Reading the interface of a minibinder and a helix-turn-helix regulator

The target is a helix-turn-helix transcriptional regulator from Paenibacillus, possibly a single domain of the full protein.

Target sequence: MLSLLVESGPETPTLQRESRAEIYVEQVIDFIEMNFSQKITIEDIAHLIGLNRSYLCSLFKQQMNISIQDYLIRYRMDMAAKMLGSTDLSIGDIARSVGYADPLLFSKMFKKVKGASPKHYRSATALT

The site spans several helices and their neighbouring loops. On the target, Leu15 lies in an early loop, followed by an acidic stretch that includes Glu18, Glu22, Glu26, Asp30 and Glu33. Met64, Ile66, Tyr71 and Tyr75 offer nonpolar surface, with Asn65, Arg74 and Asp78 close by. The binder is a 74-residue helical protein that meets this site mainly through its second and third helices.

Starting binder: MSALDEALRRAGMSPSQFLRPAFILYRRALRRGEPDAPEAVKHRLMQFYGFSEEEAEAAVALLVEELERLERAQ

Folding the sequences together gives this model.
């Protein structure tokens, strides 16, 4: 009869009230989505939120089952994929636009995440 | 074994470990005013967890079922 909502302590997640852990996760995600084009360190995020870096990393992984770093990488690659399909910017310019100083590293990671090189991905999406 | 069970195993998650991030993504979609929060969660599961569309649809169906169960318990 009683839902998780009614029997839960103040830190248990609910649809109506966020736990403290969920609030911190949301702050990390917000920071990433607003700042992905710039250099981001986990230390910067932790300092802004007022948490120990190790604790924040553990908390995010526990809640999301992916690391903060993986979330950032996948967010950047998704943004890059959109730019490949909607602009004529060079691969190097797109890499820098999503926070990668090294276009070779960008291309390697893009292929890992998206399954194709940026050049090939652009060609495939241009046909649609 | 279902497509969702295989996706969870591939991602190293139990079903309970999946529901927590699904709830977080769903609540975030609602807070940001997304017109179709379950659809938003589907796309984010594909984006962040590497689910196929079929796997993400199955995962969202489980999320929706759990949300309906919670609503009935109010």
């Amino acid at each position: 009869m009683l839902s998780l909502l009614v029997e839960s302590g103040p830190e248990t997640p609910t649809l109506q009230r966020e736990s403290r852990a969920e609030i911190y996760v949301e702050q990390v995600i917000d920071f990433i989505e607003m700042n992905f084009s710039q250099k981001i360190t986990i230390e910067d995020i932790a300092h802004l939120i007022g948490l120990n870096r190790s604790y924040l990393c553990s908390l995010f992984k526990q809640q999301m089952n992916i690391s903060i770093q993986d979330y950032l990488i996948r967010y950047r690659m998704d943004m890059a994929a959109k730019m490949l399909g909607s602009t004529d910017l060079s691969i190097g310019d797109i890499a820098r636009s999503v926070g990668y100083a090294d276009p070779l590293l960008f291309s390697k990671m893009f292929k890992k995440v998206k399954g194709a090189s940026p050049k090939h991905y652009r060609s495939a999406t241009a046909l649609t | 074994m279902s497509a969702l069970d295989e996706a969870l195993r591939r991602a190293g998650m139990s079903p309970s470990q999946f529901l927590r991030p699904a709830f977080i993504l769903y609540r975030r979609a609602l807070r940001r005013g997304e017109p179709d929060a379950p659809e938003a969660v589907k796309h984010r599961l594909m984006q962040f967890y590497g689910f196929s569309e079929e796997e993400a649809e199955a995962a969202v169906a489980l999320l929706v079922e759990e949300l309906e169960r919670l609503e009935r318990a109010q």

All structures and binding effects here are computed, so however plausible they look, none has been measured. Each candidate makes substitutions in the running best, initially the starting binder, and is compared with it.

1. Arg31Asp/Tyr49Trp/Leu70Val reduces predicted binding. Arg31, on binder helix 2, forms salt bridges with the target's Glu18 and Glu26, whereas aspartate shares their charge and finds no steady partner. On helix 3, Trp49 keeps the tyrosine's hydrogen bond to the backbone of target Met64, but packs against that residue instead of Ile66. Position 70 stays off the interface. The pose shifts, and binder Gln47 loses its hydrogen bond to target Asp78. Charge reversal and added bulk are both plausible causes, but cannot be separated here.

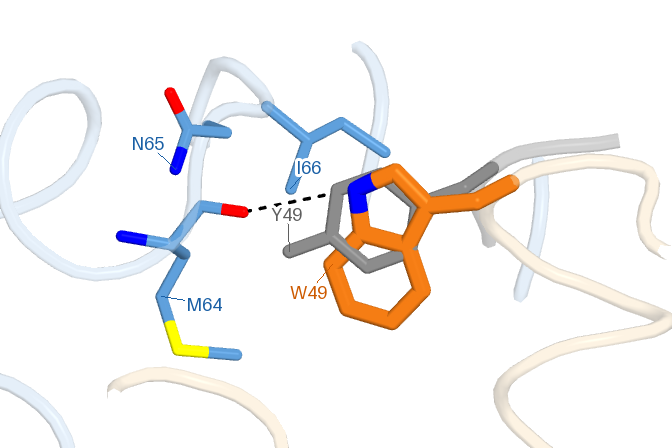
Tyr49Trp near target Met64, Asn65 and Ile66, with the old side chain in gray, the new one in orange and target residues in blue. Only one of the repeated predictions is pictured each time, with dashes for its possible hydrogen bonds; the text follows the consensus of the predictions, so the two can differ.

2. With Arg28Val, predicted binding is essentially unchanged. Valine preserves this helix 2 position's packing against target Glu26 and Ile29, but gives up the salt bridges to Glu26, Asp30 and Glu33. The binder moves, and its other arginines rearrange: Arg27 now pairs with target Glu26 and Arg31 with target Asp30, each surrendering an earlier contact. These neighbours may compensate for the missing charge.

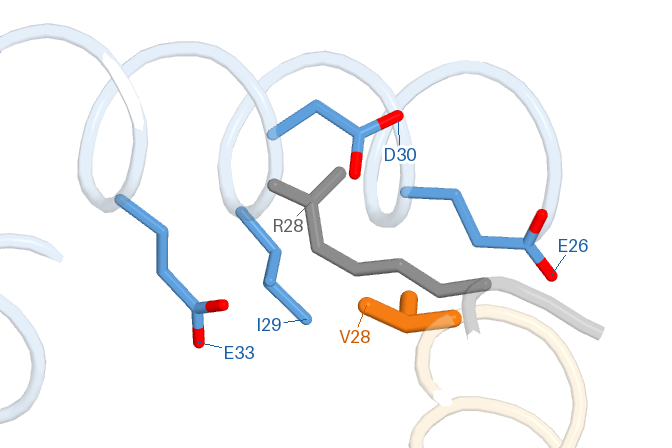
Arg28Val beside target Glu26, Ile29, Asp30 and Glu33.

3. Predicted binding is reduced by Ile24Val/Arg32Ala/Gly50His. Ile24, on binder helix 2, rests against target Glu22, Gln63 and Met64; the shorter valine reaches only Met64, and binder Leu25 loses its own contact there. Alanine removes Arg32's salt bridges to target Asp30 and Glu33. His50, in a binder loop, adds packing and a hydrogen bond to target Arg74. The losses seem to outweigh this gain, though no single substitution can be blamed.

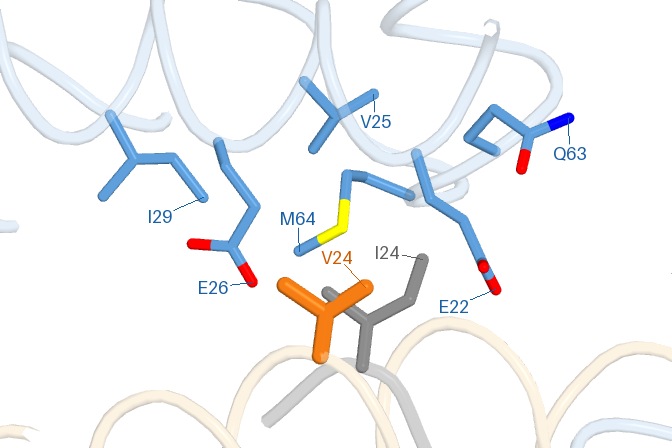
Ile24Val among target Glu22, Val25, Glu26, Ile29, Gln63 and Met64.

4. Arg27Ser leaves predicted binding about where it was. This helix 2 arginine hydrogen-bonds to the backbone of target Thr14, lies against Leu15 and Glu18, and pairs with Glu22. Serine only grazes Glu18. In the shifted pose, binder Phe23 reaches target Glu22, and binder His43 replaces Gln47 at target Asp78. A residue can evidently make many contacts and still be dispensable, perhaps because the interface readjusts.

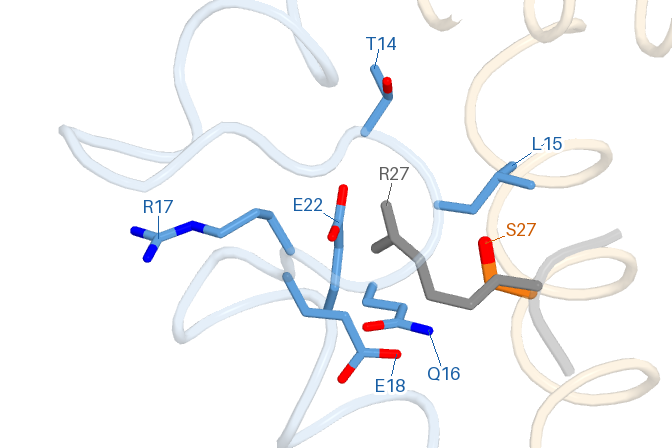
Arg27Ser near the target stretch from Thr14 to Glu18, and Glu22.

5. For Arg31His, too, predicted binding is effectively unchanged. Histidine, shorter and mostly neutral, scarcely reaches target Glu18 and Glu26, so the salt bridges disappear, as does the one from binder Arg28 to target Glu26. Such pairs may contribute little when water competes for them. Losing Arg31 is therefore unlikely to explain candidate 1 by itself.

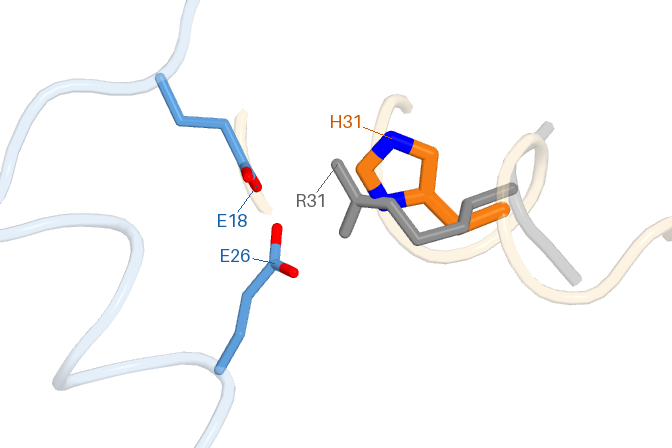
Arg31His facing target Glu18 and Glu26.

6. Arg20Tyr gives reduced predicted binding. Early in binder helix 2, the arginine lies against target Gln63, while the tyrosine contacts Pro13 instead. The pose changes, and binder Ile24 loses its packing on target Glu22. A rigid ring may be a poor replacement for a flexible chain here, drawing the helix away from its earlier fit.

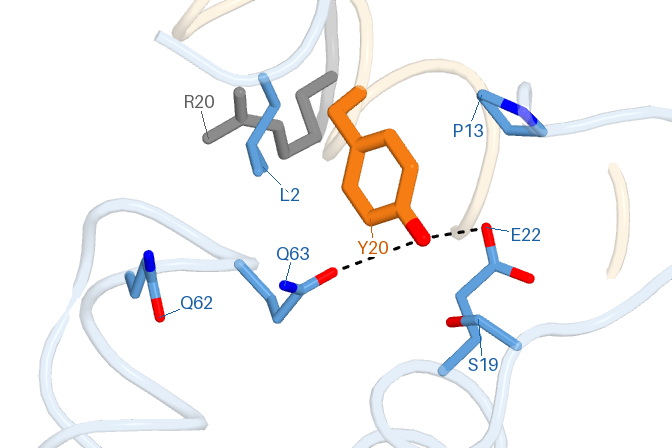
Arg20Tyr with target Leu2, Pro13, Ser19, Glu22, Gln62 and Gln63.

7. Ala11Gln/Phe23Trp/Arg28Lys makes no appreciable difference to predicted binding. Position 11, on binder helix 1, has no lasting target contact before or after. Trp23 packs on target Leu15 just as phenylalanine does. Lys28 retains the packing on target Glu26 and Ile29, with a salt bridge only to Asp30. Elsewhere, binder His43 takes over Gln47's hydrogen bond to target Asp78, and binder Arg44 meets target Tyr75. The conservative interface swaps appear to preserve the packing that matters.

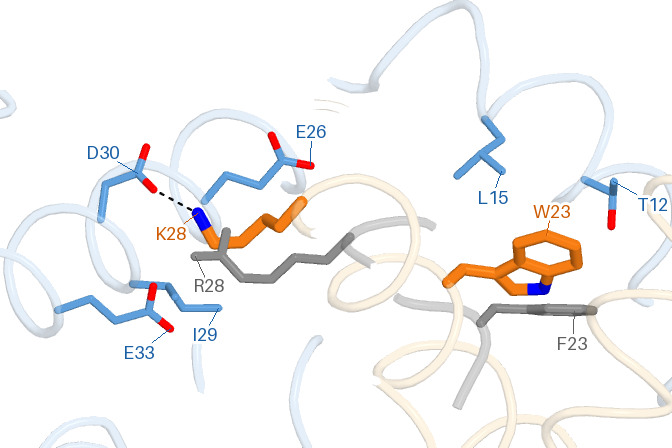
Arg28Lys and Phe23Trp with target Thr12, Leu15, Glu26, Ile29, Asp30 and Glu33.

8. Predicted binding is improved with Gln17Asp/Arg28Tyr/Gln47Met, which becomes the running best. At the start of binder helix 2, Gln17 only brushes target Asn65, whereas Asp17 makes a backbone hydrogen bond with it. Tyr28 trades the arginine's salt bridges for packing on target Ile29 and Asp30, plus a hydrogen bond to Asp30. On helix 3, Met47 gives up the hydrogen bond to target Asp78 but spreads across Arg74, Tyr75 and Asp78. Broader nonpolar contact is a reasonable explanation, although the credit belongs to the set as a whole.

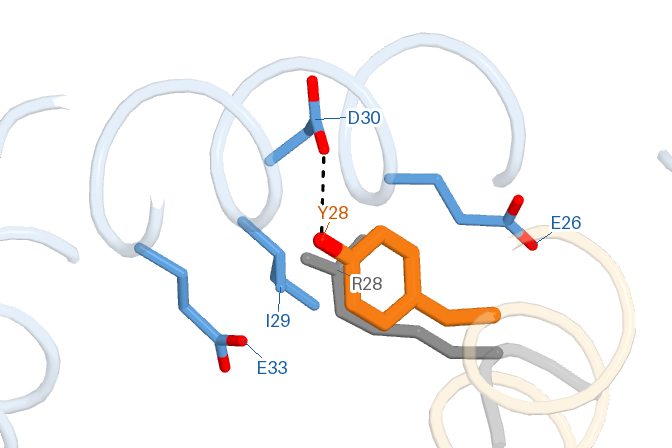
Arg28Tyr against target Glu26, Ile29, Asp30 and Glu33.

9. Phe48Leu improves predicted binding and is carried forward. The phenylalanine, on binder helix 3, sits among target Ile66, Tyr71, Arg74 and Tyr75. Leucine keeps the packing on Ile66 and Tyr71 and gains a backbone hydrogen bond with Arg74. As the pose adjusts, binder Arg32 reaches target Met34, though binder Glu34 approaches the like-charged target Glu33. Leucine may let the helix settle more comfortably while still covering the hydrophobic patch.

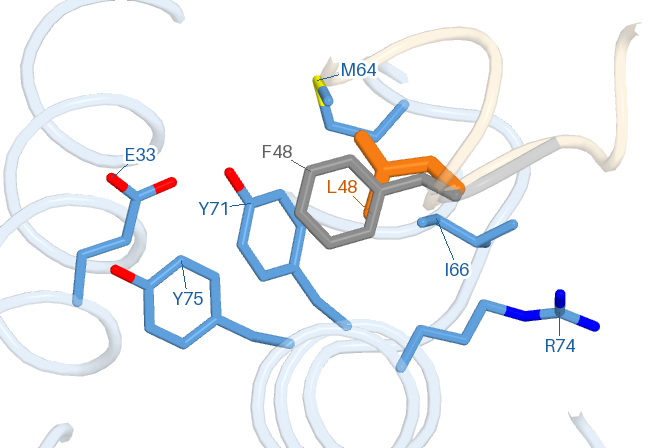
Phe48Leu with target Glu33, Met64, Ile66, Tyr71, Arg74 and Tyr75.

10. After Arg32Lys, predicted binding is nearly unchanged. Late in binder helix 2, the arginine's packing on target Met34 gives way to a lysine salt bridge with target Asp30. Both side chains are long and positive, and the exchange appears roughly even.

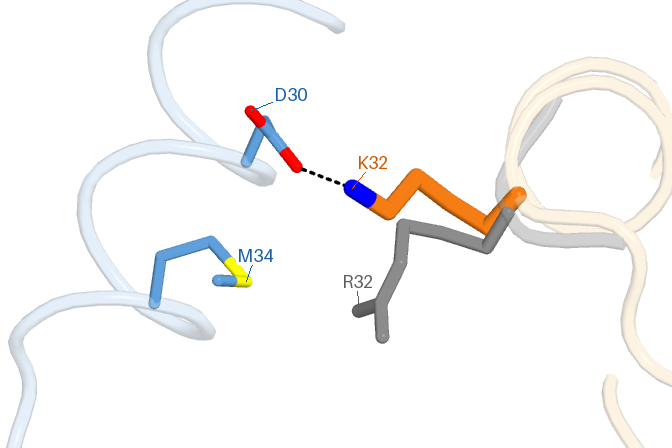
Arg32Lys near target Asp30 and Met34, with the old binder laid onto the new pose.

11. His43Arg also leaves predicted binding much the same. In the running best, this helix 3 histidine hydrogen-bonds to target Asp78. Arginine could in principle pair with that carboxylate, yet it holds no steady contact. The original bond probably adds little.

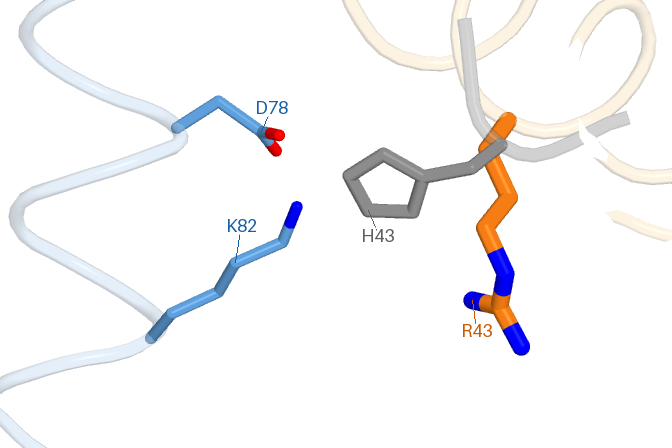
His43Arg near target Asp78 and Lys82.

12. With Arg27Asn/Met47Val/Gln74Tyr, predicted binding stays about level. Arg27 by now engages target Leu15, Glu18, Glu22 and Glu26; asparagine retains only Glu18, through packing and a hydrogen bond. Val47 still touches target Arg74 and Asp78 but misses Tyr75. At the binder's C-terminus, Tyr74 drops the glutamine's hydrogen bond to target Gln16. The pose moves, and binder Asp17 loses its backbone bond with target Asn65. The contacts do not explain why so many losses are tolerated.

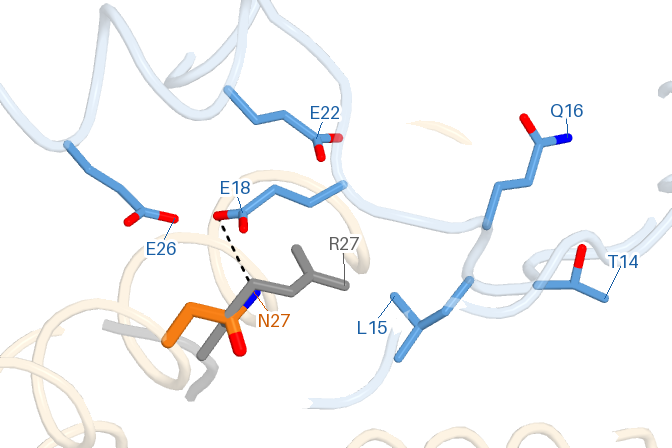
Arg27Asn with target Thr14, Leu15, Gln16, Glu18, Glu22 and Glu26.

13. Tyr28Asp reduces predicted binding. The ring's packing on target Ile29 and Asp30 vanishes along with its hydrogen bond, and a carboxylate now sits close to target Asp30 and Glu33. Binder Arg32 turns from target Met34 to Glu33, and binder Leu48 loses its backbone bond with target Arg74. Arginine, valine, lysine and tyrosine all pack on target Ile29 from this position, so the likely problem is repulsion combined with lost packing.

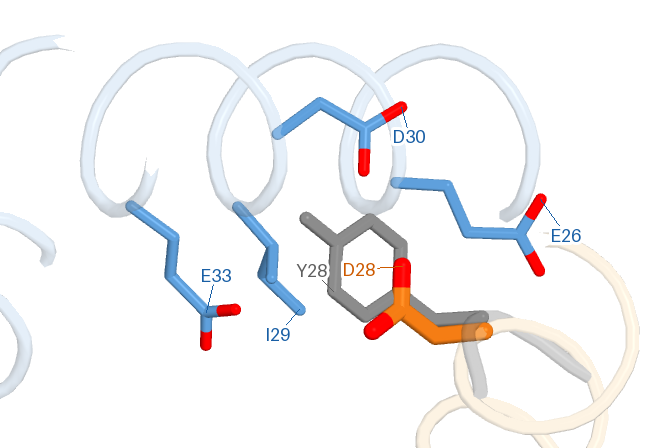
Tyr28Asp facing target Glu26, Ile29, Asp30 and Glu33.

14. Asp17Trp/Pro21Tyr/Leu48Val results in reduced predicted binding. Trp17 abandons the backbone bond with target Asn65 and just skims Pro10. Tyr21, on binder helix 2, extends the proline's contact with target Met64 to Gln63 and Asn65. Val48 still packs on target Ile66 and Tyr71, but lacks the backbone bond with Arg74. In the altered pose, binder Tyr28 and Met47 gain contacts, while binder Met13, Ile24 and Arg32 lose some. Added bulk on one helix and a shortened side chain on the other may disturb the seating, but their effects are entangled.

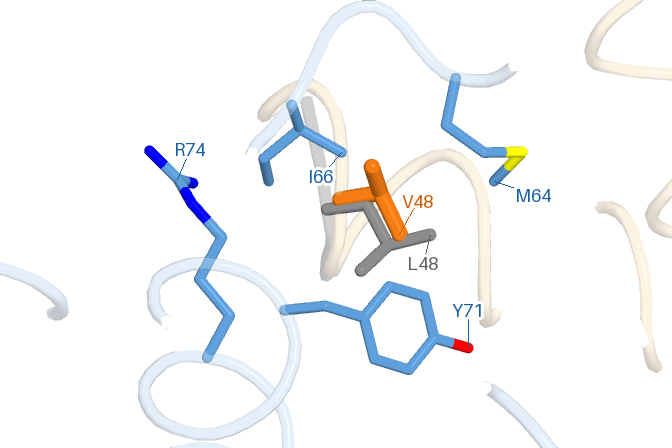
Leu48Val among target Met64, Ile66, Tyr71 and Arg74.

15. Predicted binding is practically unchanged by Gln74His. The binder's last residue loses its hydrogen bond to target Gln16 and forms nothing stable in return. This agrees with candidate 12 and suggests that a bond from a chain end, which is often mobile, is worth little.

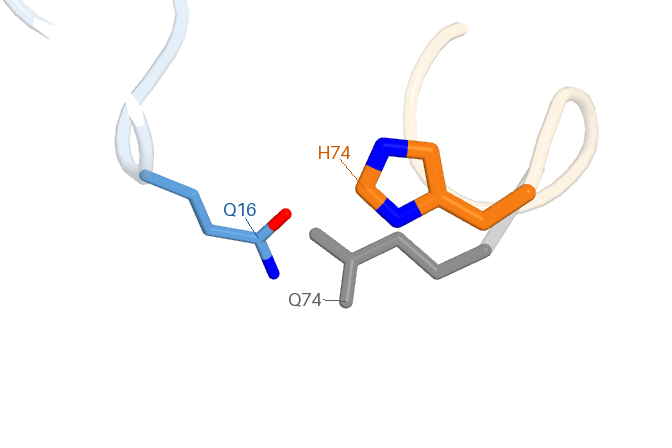
Gln74His near target Gln16.

16. Pro21Ile improves predicted binding and becomes the running best. Proline packs on target Met64, while isoleucine covers both Met64 and Asn65. Binder Arg20 gains hydrogen bonds to the backbone of target Gln62 and Gln63, and binder Asp17 exchanges its backbone bond with target Asn65 for another hydrogen bond to that residue. Binder Met13 and Leu25 lose their contacts with target Asn65 and Met64, respectively. Isoleucine also restores a backbone NH, which may help the helix settle. Tyrosine does that too in candidate 14, so side-chain shape or the accompanying substitutions presumably account for the difference.

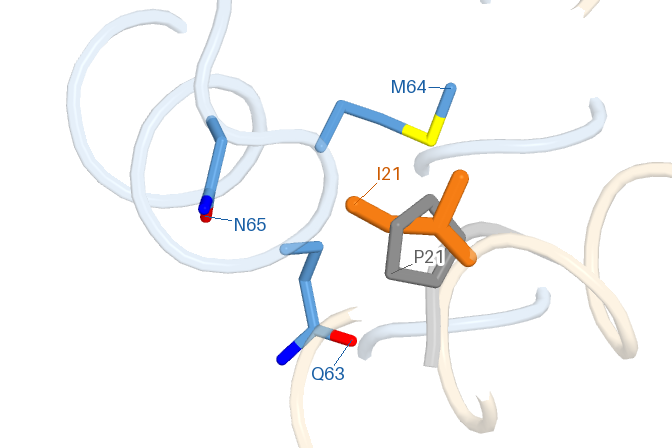
Pro21Ile against target Gln63, Met64 and Asn65.

The best design overall carries Gln17Asp/Pro21Ile/Arg28Tyr/Gln47Met/Phe48Leu. Its predicted binding is greatly improved over the start, and its interface is modelled with confidence.

Final binder: MSALDEALRRAGMSPSDFLRIAFILYRYALRRGEPDAPEAVKHRLMMLYGFSEEEAEAAVALLVEELERLERAQ

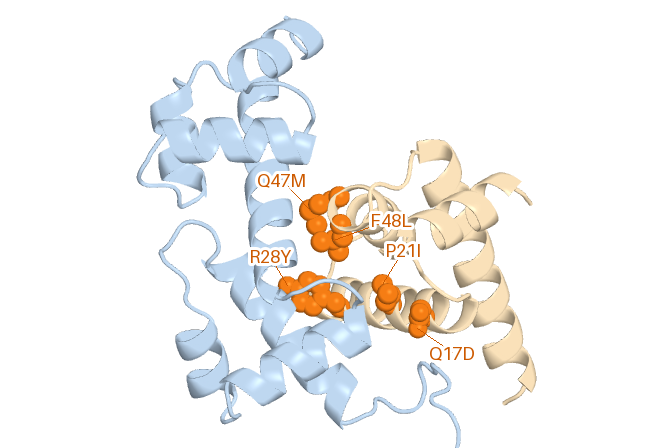
The whole final complex, with the target in pale blue, the binder in pale orange and the side chains that differ from the start as orange spheres.

For this target, the predictions favor well-fitted aliphatic side chains around its Met64, Ile66 and Tyr71. Isoleucine at binder position 21 and leucine at 48 have the clearest support, since each improves predicted binding on its own. Binder Ile24 and Tyr49 complete this patch and are sensible to keep, although they are only ever replaced in combinations. Binder Arg20 suits the target's Gln62 and Gln63, and binder Phe23, Tyr26 and Leu67 cover target Leu15.

Binder position 28 appears to need a side chain that packs on target Ile29 without bringing negative charge. Tyrosine there is favored as a set with Asp17, which bonds to target Asn65, and Met47, which lies across target Arg74, Tyr75 and Asp78. Individual polar contacts from binder positions 27, 31, 43 and 74 seem replaceable, and position 32 accepts arginine or lysine. The predictions argue against aspartate at binder position 28 and tyrosine at 20. More tentatively, they caution against an acid at 31, bulky rings at 17, 21 and 49, and shrinking 24 or 48 to valine.